The target is the DRBM domain of putative protein A464R from Paramecium bursaria Chlorella virus 1: NYKDRLLKHTRKVELPRPEFVSVFEKGGANPSFIVDVVINGQKISTGTGKSRKDAEQNASKIALHTMGV

The starting binder is an antibody Fv: VH: QVQLQQSGPRLVRPSQTLSLTCAISGDSGKPIFDYRSWIRQSPSRGLEWLGRTAVKPFWRNDYAVSVKSRITVNPDTSRNQFTLQLNSVTPEDTALYYCARRIYYIEGGILLARFYWGQGTLVTVSS VL: QSALTQPASVSGSPGQSITISCTGTSSDVKDPDNLNWYQQHPDKAPKVLLYEVSKRPSGVSSRFSGSKSGNTASLTISGLQAEDQADYHCSSLTTSYNYVFGGGTKLTVL

The predicted pose of the binder on its target:
């Protein structure tokens, strides 16, 4: 679970708790969600997915990679 | 090899501002996280964390509640140093002051931390 | 009043193992995942022995190990040596992103 890993990692390296900001949501037959990970007021990553949960997981994966994890 | 060298006055009068500088020498590489802190130590209070300026990945300052209204920790990345300013000092601020730095970096695919401390500066607050 | 409680002193003989505890006493340090241990010899700056409860920085002997159970962290020193005689401190990051230190433990060898 990349979101759980990100939350634990930011605490360990003494960063503020990440915020997950919905940028785009579209339901229906072709659902699309875009979520930003924001830490200390700065956008760290953006993730997309077929659900908000999937977008959050993908954004978290990218954020971890940006922090060398 | 990274070293922290402290400088500043050893005697400060009550009500004045205590100012200390911590110079960083040596090659730290390219750390992913870089946290610079001030800690003091006295017989009556033990070790007290005063505050920190984080310069990577984002600028962020955090200060101890006990001194928050009087303290500033500033980075000076152009001179590879950081400073402590503590305003309106009283004799209770007499202590041995340390600067400290914690960095994180990637080595062999693993996130590692390194810790550095200055030599300490005994500051006496007295009239 | 320290938010982290340590015993004032601990003693042991060379070759033995000893354990020093560090207990969070307030809600903002009850889960001390960012708990560090420091060794301090007289007239020297503290040295980080462990960070994040149990991680050893490069150059720290494997005789030093750390663990956590509930709101209590423990530093264990195995194969006690004369040079281990020092003060030992713990620190933890609070929920408000401040650090607090324990009161320190004086380890006497012998």
């Amino acid at each position: 679970n990349y979101k759980d890993r990100l939350l634990k990692h930011t605490r360990k390296v003494e960063l503020p708790r990440p915020e997950f900001v919905s940028v785009f949501e579209k339901g229906g037959a072709n659902p699309s969600f875009i979520v930003d990970v924001v830490i200390n007021g700065q956008k760290i990553s953006t993730g997309t997915g077929k659900s908000r949960k999937d977008a959050e997981q993908n954004a978290s994966k990218i954020a971890l990679h940006t922090m060398g994890v | 090899q990274v070293q922290l060298q402290q400088s500043g006055p050893r005697l400060v009068r009550p009500s004045q501002t205590l100012s200390l500088t911590c110079a960083i020498s040596g090659d730290s590489g390219k750390p992913i996280f870089d946290y610079r802190s001030w800690i003091r130590q006295s017989p009556s209070r033990g070790l007290e964390w005063l505050g920190r300026t984080a310069v990577k990945p984002f600028w962020r300052n955090d200060y101890a509640v006990s001194v928050k209204s009087r303290i500033t920790v500033n980075p000076d990345t152009s001179r590879n140093q950081f400073t402590l300013q503590l305003n309106s000092v009283t004799p209770e601020d007499t202590a041995l002051y340390y600067c400290a730095r914690r960095i994180y970096y990637i080595e062999g695919g693993i996130l590692l931390a390194r810790f550095y401390w200055g030599q300490g500066t005994l500051v006496t607050v007295s009239s | 009043q320290s938010a982290l409680t340590q015993p004032a002193s601990v003693s042991g003989s060379p070759g033995q193992s000893i354990t020093i505890s560090c207990t969070g006493t307030s809600s903002d340090v009850k889960d001390p995942d960012n708990l560090n241990w420091y060794q301090q010899h007289p007239d020297k700056a503290p040295k980080v022995l462990l960070y994040e409860v149990s991680k050893r920085p490069s150059g720290v002997s494997s005789r030093f190990s750390g663990s956590k159970s509930g709101n209590t962290a423990s530093l264990t020193i195995s194969g006690l040596q004369a040079e281990d005689q020092a003060d030992y401190h713990c620190s933890s990051l609070t929920t408000s992103y401040n650090y607090v230190f324990g009161g320190g433990t004086k380890l006497t060898v012998l």

The site runs from target H9 to P16, passing from a helix (H9, R11, K12, V13) into a loop (E14, L15, P16). It also takes in target strand residues I39, Q42 and I44, loop residue N40, and the C-terminal M67, G68 and V69. Numbering is sequential along each chain, with binder residues marked heavy or light. Every structure and binding outcome here comes from prediction, and none is measured. Each design is built on the working design, the best so far, which at first is the starting binder.

Design 1 combines light E52D and light Y99F. Light E52, in CDR-L2, rests against target K12, while light Y99, in CDR-L3, lies against target E14 and hydrogen-bonds to it. The variant is predicted to be less able to bind, and the working design stays. No reliable pose emerges. Aspartate has a shorter reach and phenylalanine lacks the hydrogen-bonding hydroxyl, so either could be responsible.

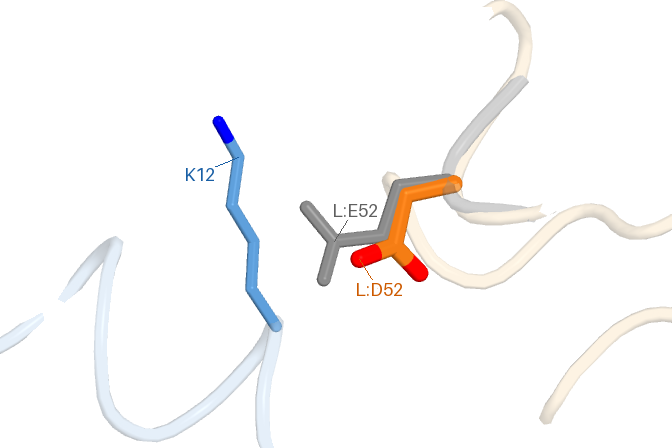
Light E52D is overlaid on the earlier pose beside target K12, with the old side chain gray, the new one orange and the target blue. Only one of the repeated predictions is pictured each time, with dashes for its possible hydrogen bonds; the text counts only contacts that most of the models share.

Design 2 makes heavy L111Y and light E52A. Heavy L111, in CDR-H3, only grazes target H9, V13, M67 and V69, and light E52 meets target K12. In predicted binding, the result is inferior to the working design, and it is dropped. Its placement is uncertain. Tyrosine may be too bulky here, or target K12 may miss its acidic neighbor.

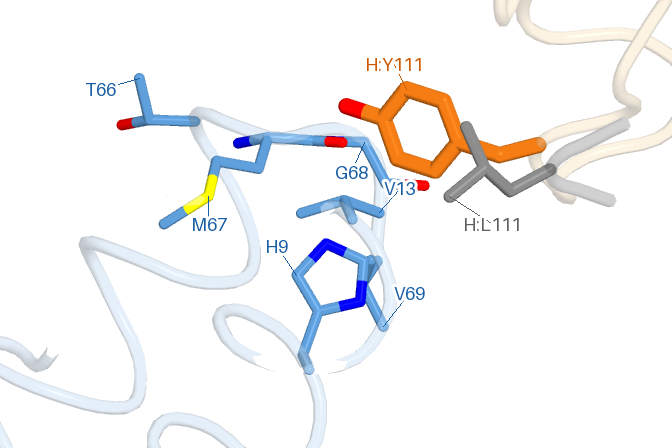
Heavy L111Y is overlaid on the earlier pose near target H9, V13, M67 and V69.

Design 3 carries heavy Y35W and light N34Y. Heavy Y35, in CDR-H1, touches target V13 and hydrogen-bonds to its backbone; light N34, in CDR-L1, bonds to the backbone of target R11 and K12. In the modelled complex, the variant binds less favorably than the working design, which stands. There is no dependable pose, but backbone hydrogen bonds need precise spacing, which either larger ring could upset.

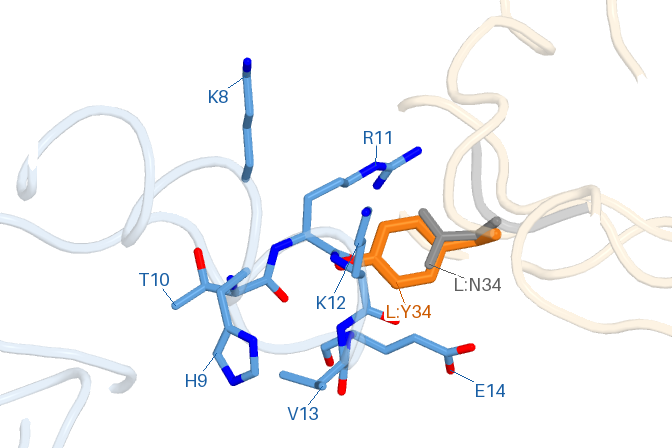
Light N34Y is overlaid on the earlier pose along target K8 to E14.

Design 4 pairs heavy F33Y with heavy R52T. Heavy F33, in CDR-H1, sits against target V13 and M67, and heavy R52, in CDR-H2, forms a salt bridge with target E14. Introducing the pair is expected to leave binding about the same, so it is not adopted. Heavy Y33 touches target H9 and V13 and hydrogen-bonds to H9, while heavy T52 makes no lasting contact. Heavy R60 moves its hydrogen bond from target N40 to the E14 backbone. The new bonds may offset the lost bridge, or that bridge may be dispensable.

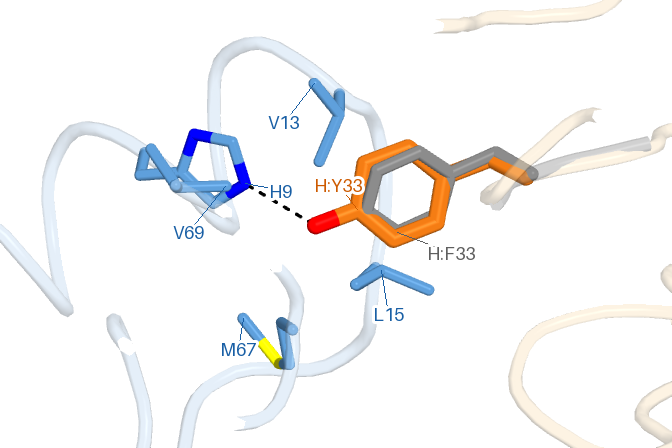
Heavy F33Y is shown with target H9, V13, L15, M67 and V69.

Design 5 makes light Y97L and light Y99R in CDR-L3. Light Y97 covers target E14, L15 and P16 and hydrogen-bonds to the L15 backbone, while light Y99 bonds to target E14. With both substitutions present, the binder's hold is predicted to tighten, and this becomes the working design. Light L97 keeps the packing without the hydrogen bond, and light R99 forms a salt bridge with target E14. Leucine seems sufficient to cover the loop and arginine preserves a polar partner for the carboxylate, though neither can be credited alone.

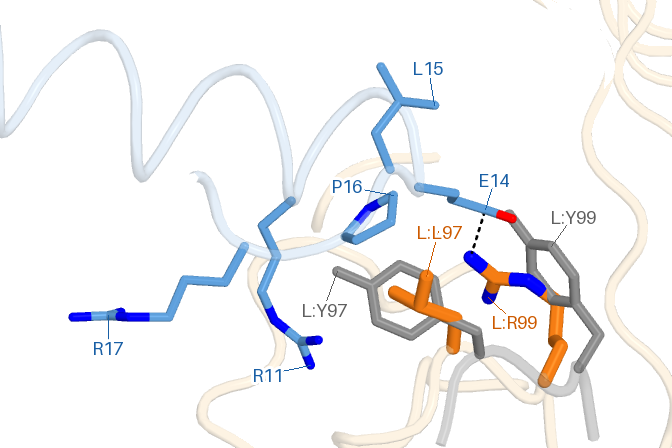
Light Y97L and Y99R are shown with target R11, E14, L15, P16 and R17.

Design 6 changes CDR-H3 with heavy R102A and heavy Y104H. Heavy R102 lies against target E14 in a salt bridge, and heavy Y104 touches target V13 and hydrogen-bonds to the K12 backbone. What the pair does to computed binding is weaken it greatly, and it is discarded. No pose can be trusted. Alanine cannot pair with the carboxylate, and histidine offers less reach and nonpolar surface than tyrosine, so both losses may count.

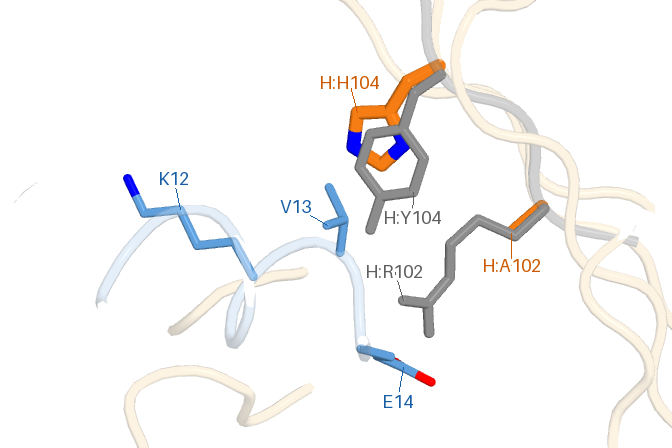
Heavy R102A and Y104H are overlaid on the earlier pose near target K12, V13 and E14.

Design 7 combines heavy R52Y and light K30E. Heavy R52 touches and salt-bridges target E14, whereas light K30, in CDR-L1, has no consistent contact. The variant is predicted to be far less able to bind and is set aside. Its docking is unresolved. Since threonine at heavy 52 is tolerated in design 4, the lost bridge may not be the whole cause; the ring's bulk or the light-chain charge reversal could contribute.

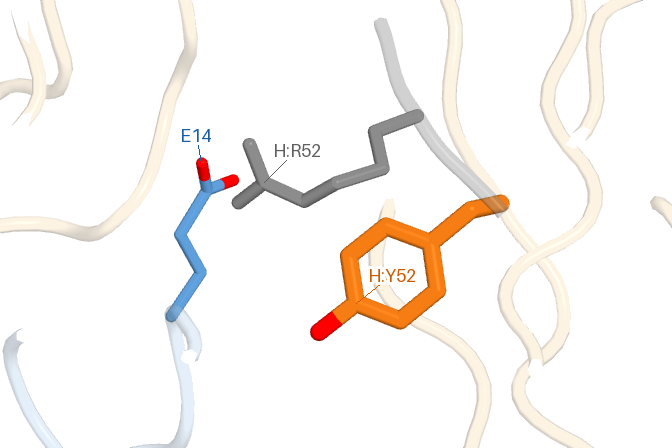
Heavy R52Y is shown beside target E14.

Design 8 makes heavy R52E and heavy F58I in CDR-H2. Heavy R52 pairs with target E14, and heavy F58 spreads across target L15, I39, N40, Q42 and I44. For binding, the model rates this far inferior to the working design, which remains. No convincing pose results. Glutamate would plausibly repel target E14, and branched isoleucine may cover the broad patch less well than a flat ring.

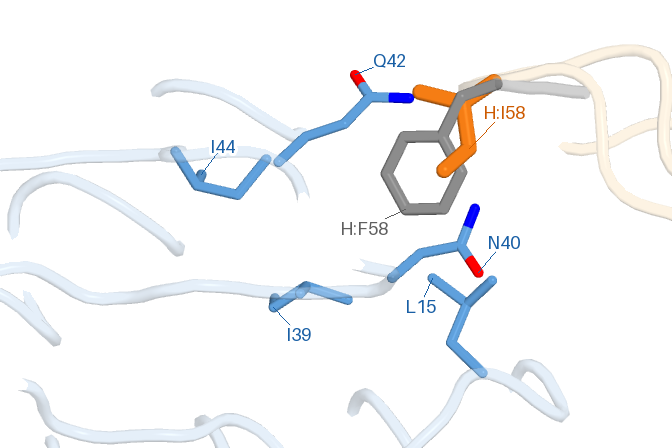
Heavy F58I is overlaid on the earlier pose against target L15, I39, N40, Q42 and I44.

Design 9 carries light T95Y and light R99A in CDR-L3. Light T95 just brushes target R11, and light R99 salt-bridges target E14. In the computed complex, the variant binds less favorably than the working design and is not kept. Its contacts cannot be read reliably. Alanine, like phenylalanine in design 1, leaves light 99 without a polar group for target E14, a plausible cause, though the added tyrosine may also interfere.

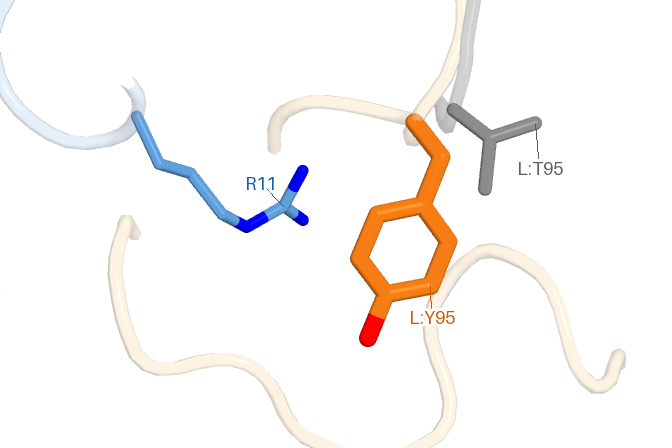
Light T95Y is shown beside target R11.

Design 10 makes heavy I32T and heavy F33E in CDR-H1. Heavy I32 skims target M67 and G68, and heavy F33 now rests on target H9 and V13. Introducing these substitutions is expected to lower binding, so the working design is unchanged. The model settles on no clear pose. Polar side chains, especially a charged one, probably suit this largely nonpolar surface poorly.

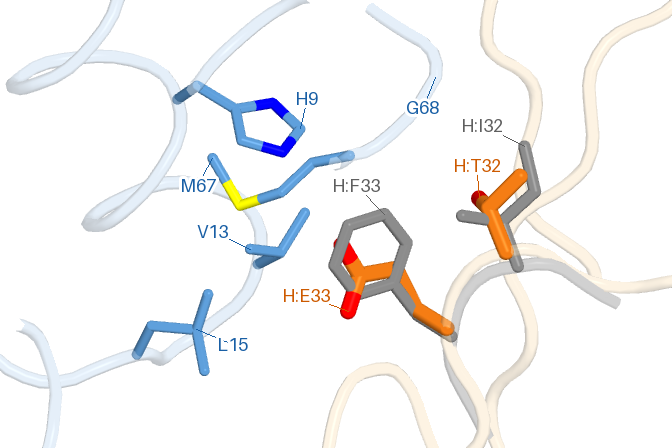
Heavy I32T and F33E are shown with target H9, V13, L15, M67 and G68.

Design 11 pairs heavy F58M with heavy Y104I. Heavy F58 covers target L15 and the patch around I39 and I44, while heavy Y104 meets target V13 and the K12 backbone. With both in place, the predicted hold loosens sharply, and the pair is dropped. The variant cannot be placed with confidence. Each substitution removes an aromatic ring, which suggests that a broad, rigid face matters at one or both positions.

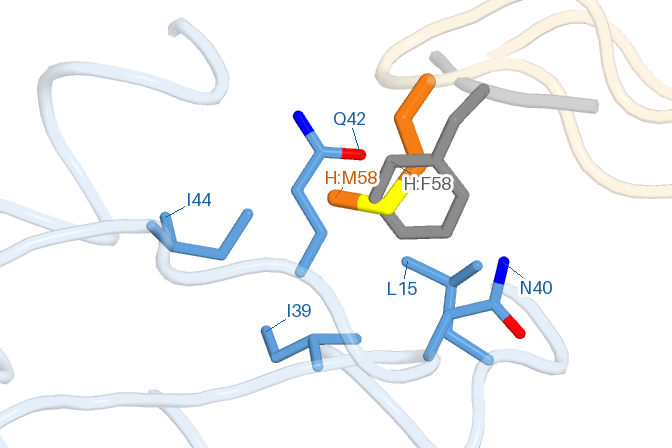
Heavy F58M is shown with target L15, I39, N40, Q42 and I44.

Design 12 combines heavy F33V and heavy I106Y. Heavy F33 contacts target H9 and V13, and heavy I106, in CDR-H3, contacts target G68. What the pair does to modelled binding is strengthen it greatly, making this the working design. Heavy V33 keeps target V13, and heavy Y106 lies against target V69. Heavy I32 settles on target G68, heavy P57 reaches target M67, and heavy R52 bonds to the target E14 backbone, although heavy F58 loses target N40 and light L93 loses target R11. Valine may let the heavy chain seat more closely while tyrosine covers the target's C-terminus, but their shares are not separable.

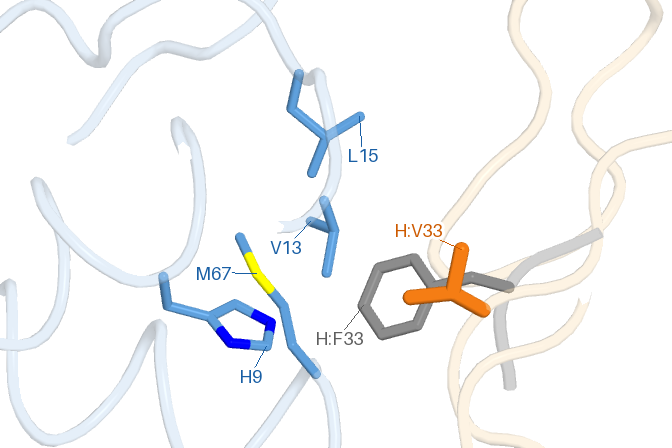
Heavy F33V is shown with target H9, V13, L15 and M67.

Design 13 makes heavy V33W and light N34D. Heavy V33 touches target V13; light N34 hydrogen-bonds to the target R11 backbone and lies against E14. The variant is predicted to be much less able to bind and is discarded. No firm pose is available. Tryptophan may overfill a space that accepts single rings, and aspartate would put a negative charge beside target E14.

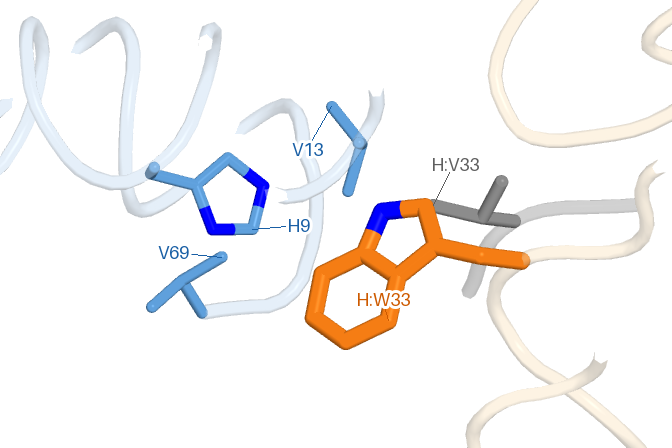
Heavy V33W is shown with target H9, V13 and V69.

Design 14 carries heavy I32M and heavy Y35R. Heavy I32 rests on target G68, and heavy Y35 both touches target V13 and bonds to its backbone. In computed binding, the result is inferior to the working design, which stays. Heavy M32 extends to target V69 as well, while heavy R35 keeps the backbone bond but loses the packing. Heavy R52 and Y104 exchange hydrogen bonds to the target backbone for packing contacts, and heavy P57 leaves target M67. These losses may outweigh the added contacts.

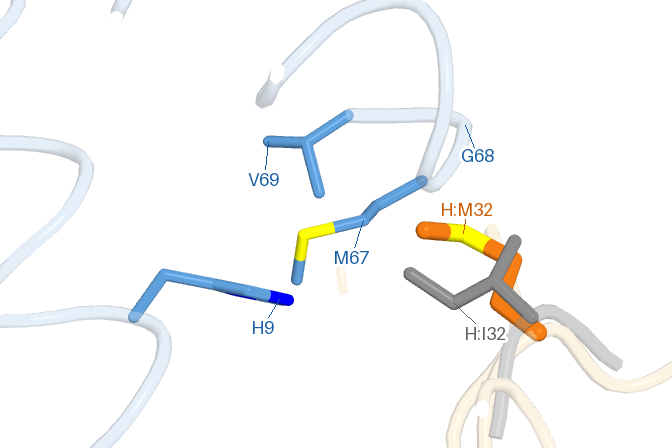
Heavy I32M is shown with target H9, M67, G68 and V69.

Design 15 pairs heavy Y104W with light D33Y. Heavy Y104 touches target V13 and bonds to the K12 backbone, and light D33, in CDR-L1, lies against target R11 in a salt bridge. In the modelled complex, the variant binds about as favorably as the working design and does not replace it. Heavy W104 keeps only the contact with target V13, and light Y33 lies along target R11 and K12. Extra aromatic surface may make up for the lost polar interactions.

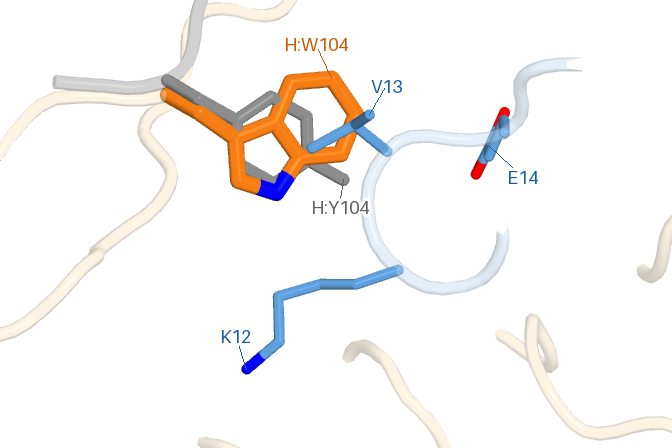
Heavy Y104W is shown with target K12, V13 and E14.

Design 16 makes heavy A54L and light R99Y. Heavy A54, in CDR-H2, has no stable contact, and light R99 salt-bridges target E14. Introducing the pair is predicted to raise binding, and it becomes the working design. Heavy L54 reaches target L15, and the restored light Y99 touches and hydrogen-bonds to target E14. Heavy Y35 shifts its packing from target V13 to E14 and heavy F58 regains target N40, while heavy R52 and Y104 lose their bonds to the target backbone. Leucine plausibly fills a nonpolar gap, with tyrosine still satisfying the carboxylate, but neither substitution is tested alone.

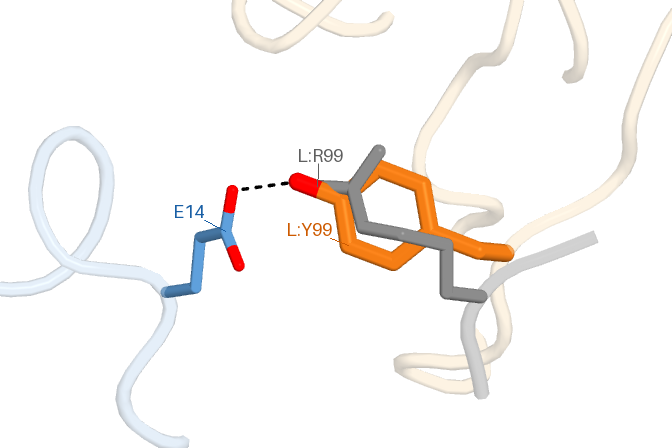
Light R99Y is shown beside target E14.

Design 17 combines heavy I32L and heavy Y106I. The old residues touch target G68 and V69, respectively. With both substitutions present, the hold is expected to loosen, so neither is kept. Heavy L32 still meets target G68, but heavy I106 scarcely reaches G68 or V69. Heavy P57 loses target M67, while heavy L111 gains target H9 and K12. The result fits a useful role for tyrosine at heavy 106, although leucine's different branching could also matter.

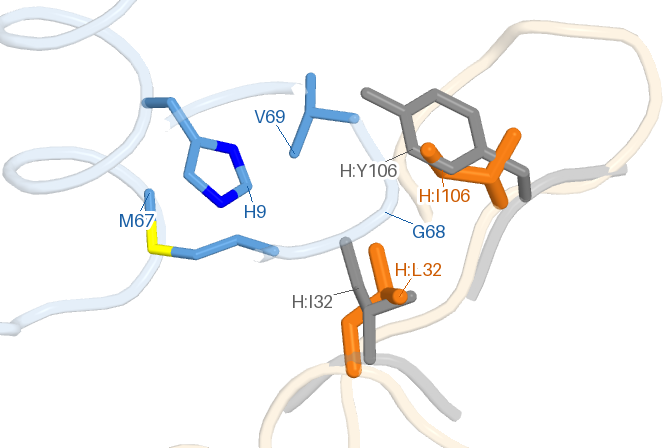
Heavy I32L and Y106I are shown with target H9, M67, G68 and V69.

The best overall is design 16, which has a confidently modelled interface and is predicted to bind far better than the start. It differs by heavy F33V, A54L and I106Y and light Y97L, with light 99 back at tyrosine.

Its sequence is: VH: QVQLQQSGPRLVRPSQTLSLTCAISGDSGKPIVDYRSWIRQSPSRGLEWLGRTLVKPFWRNDYAVSVKSRITVNPDTSRNQFTLQLNSVTPEDTALYYCARRIYYYEGGILLARFYWGQGTLVTVSS VL: QSALTQPASVSGSPGQSITISCTGTSSDVKDPDNLNWYQQHPDKAPKVLLYEVSKRPSGVSSRFSGSKSGNTASLTISGLQAEDQADYHCSSLTTSLNYVFGGGTKLTVL

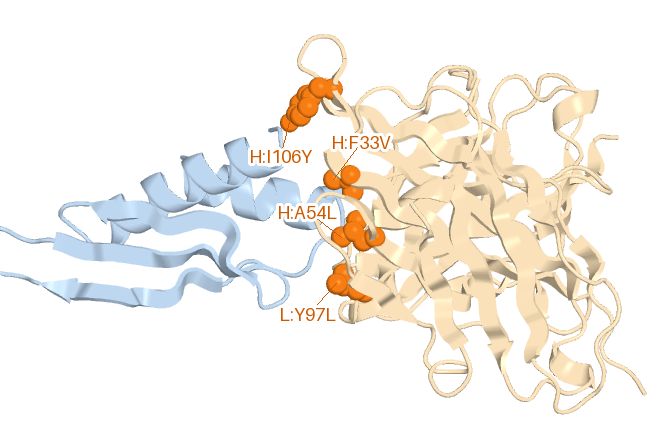
The final complex shows the target in pale blue and the binder in pale orange, with side chains that differ from the start as orange spheres.

The predictions favor a binder that surrounds target E14 with positive charges and hydrogen-bond donors: arginine at heavy 52 and 102, and tyrosine or arginine at light 99. Heavy 52 has some latitude, since threonine is tolerated alongside heavy F33Y. Heavy Y35 and light N34 hold the target backbone from R11 to E14. Acidic light D33 and E52 meet target R11 and K12, although tyrosine can serve at light 33 alongside heavy Y104W.

Around this polar center, the predictions favor well-fitted nonpolar side chains. These are a compact valine at heavy 33 and a large aromatic at heavy 104 for target V13, leucine at heavy 54 for target L15, phenylalanine at heavy 58 for the target L15, I39 and I44 patch, leucine at light 97 for target P16, and isoleucine at heavy 32 with tyrosine at heavy 106 for the target's C-terminus.

Because the substitutions all come in pairs, each single-position preference is an inference. On that footing, the predictions favor avoiding acidic residues next to target V13 or E14, nonpolar replacements at heavy 102 or light 99, oversized rings at heavy 33, heavy 35 or light 34, and the loss of aromatic rings at heavy 58, 104 or 106.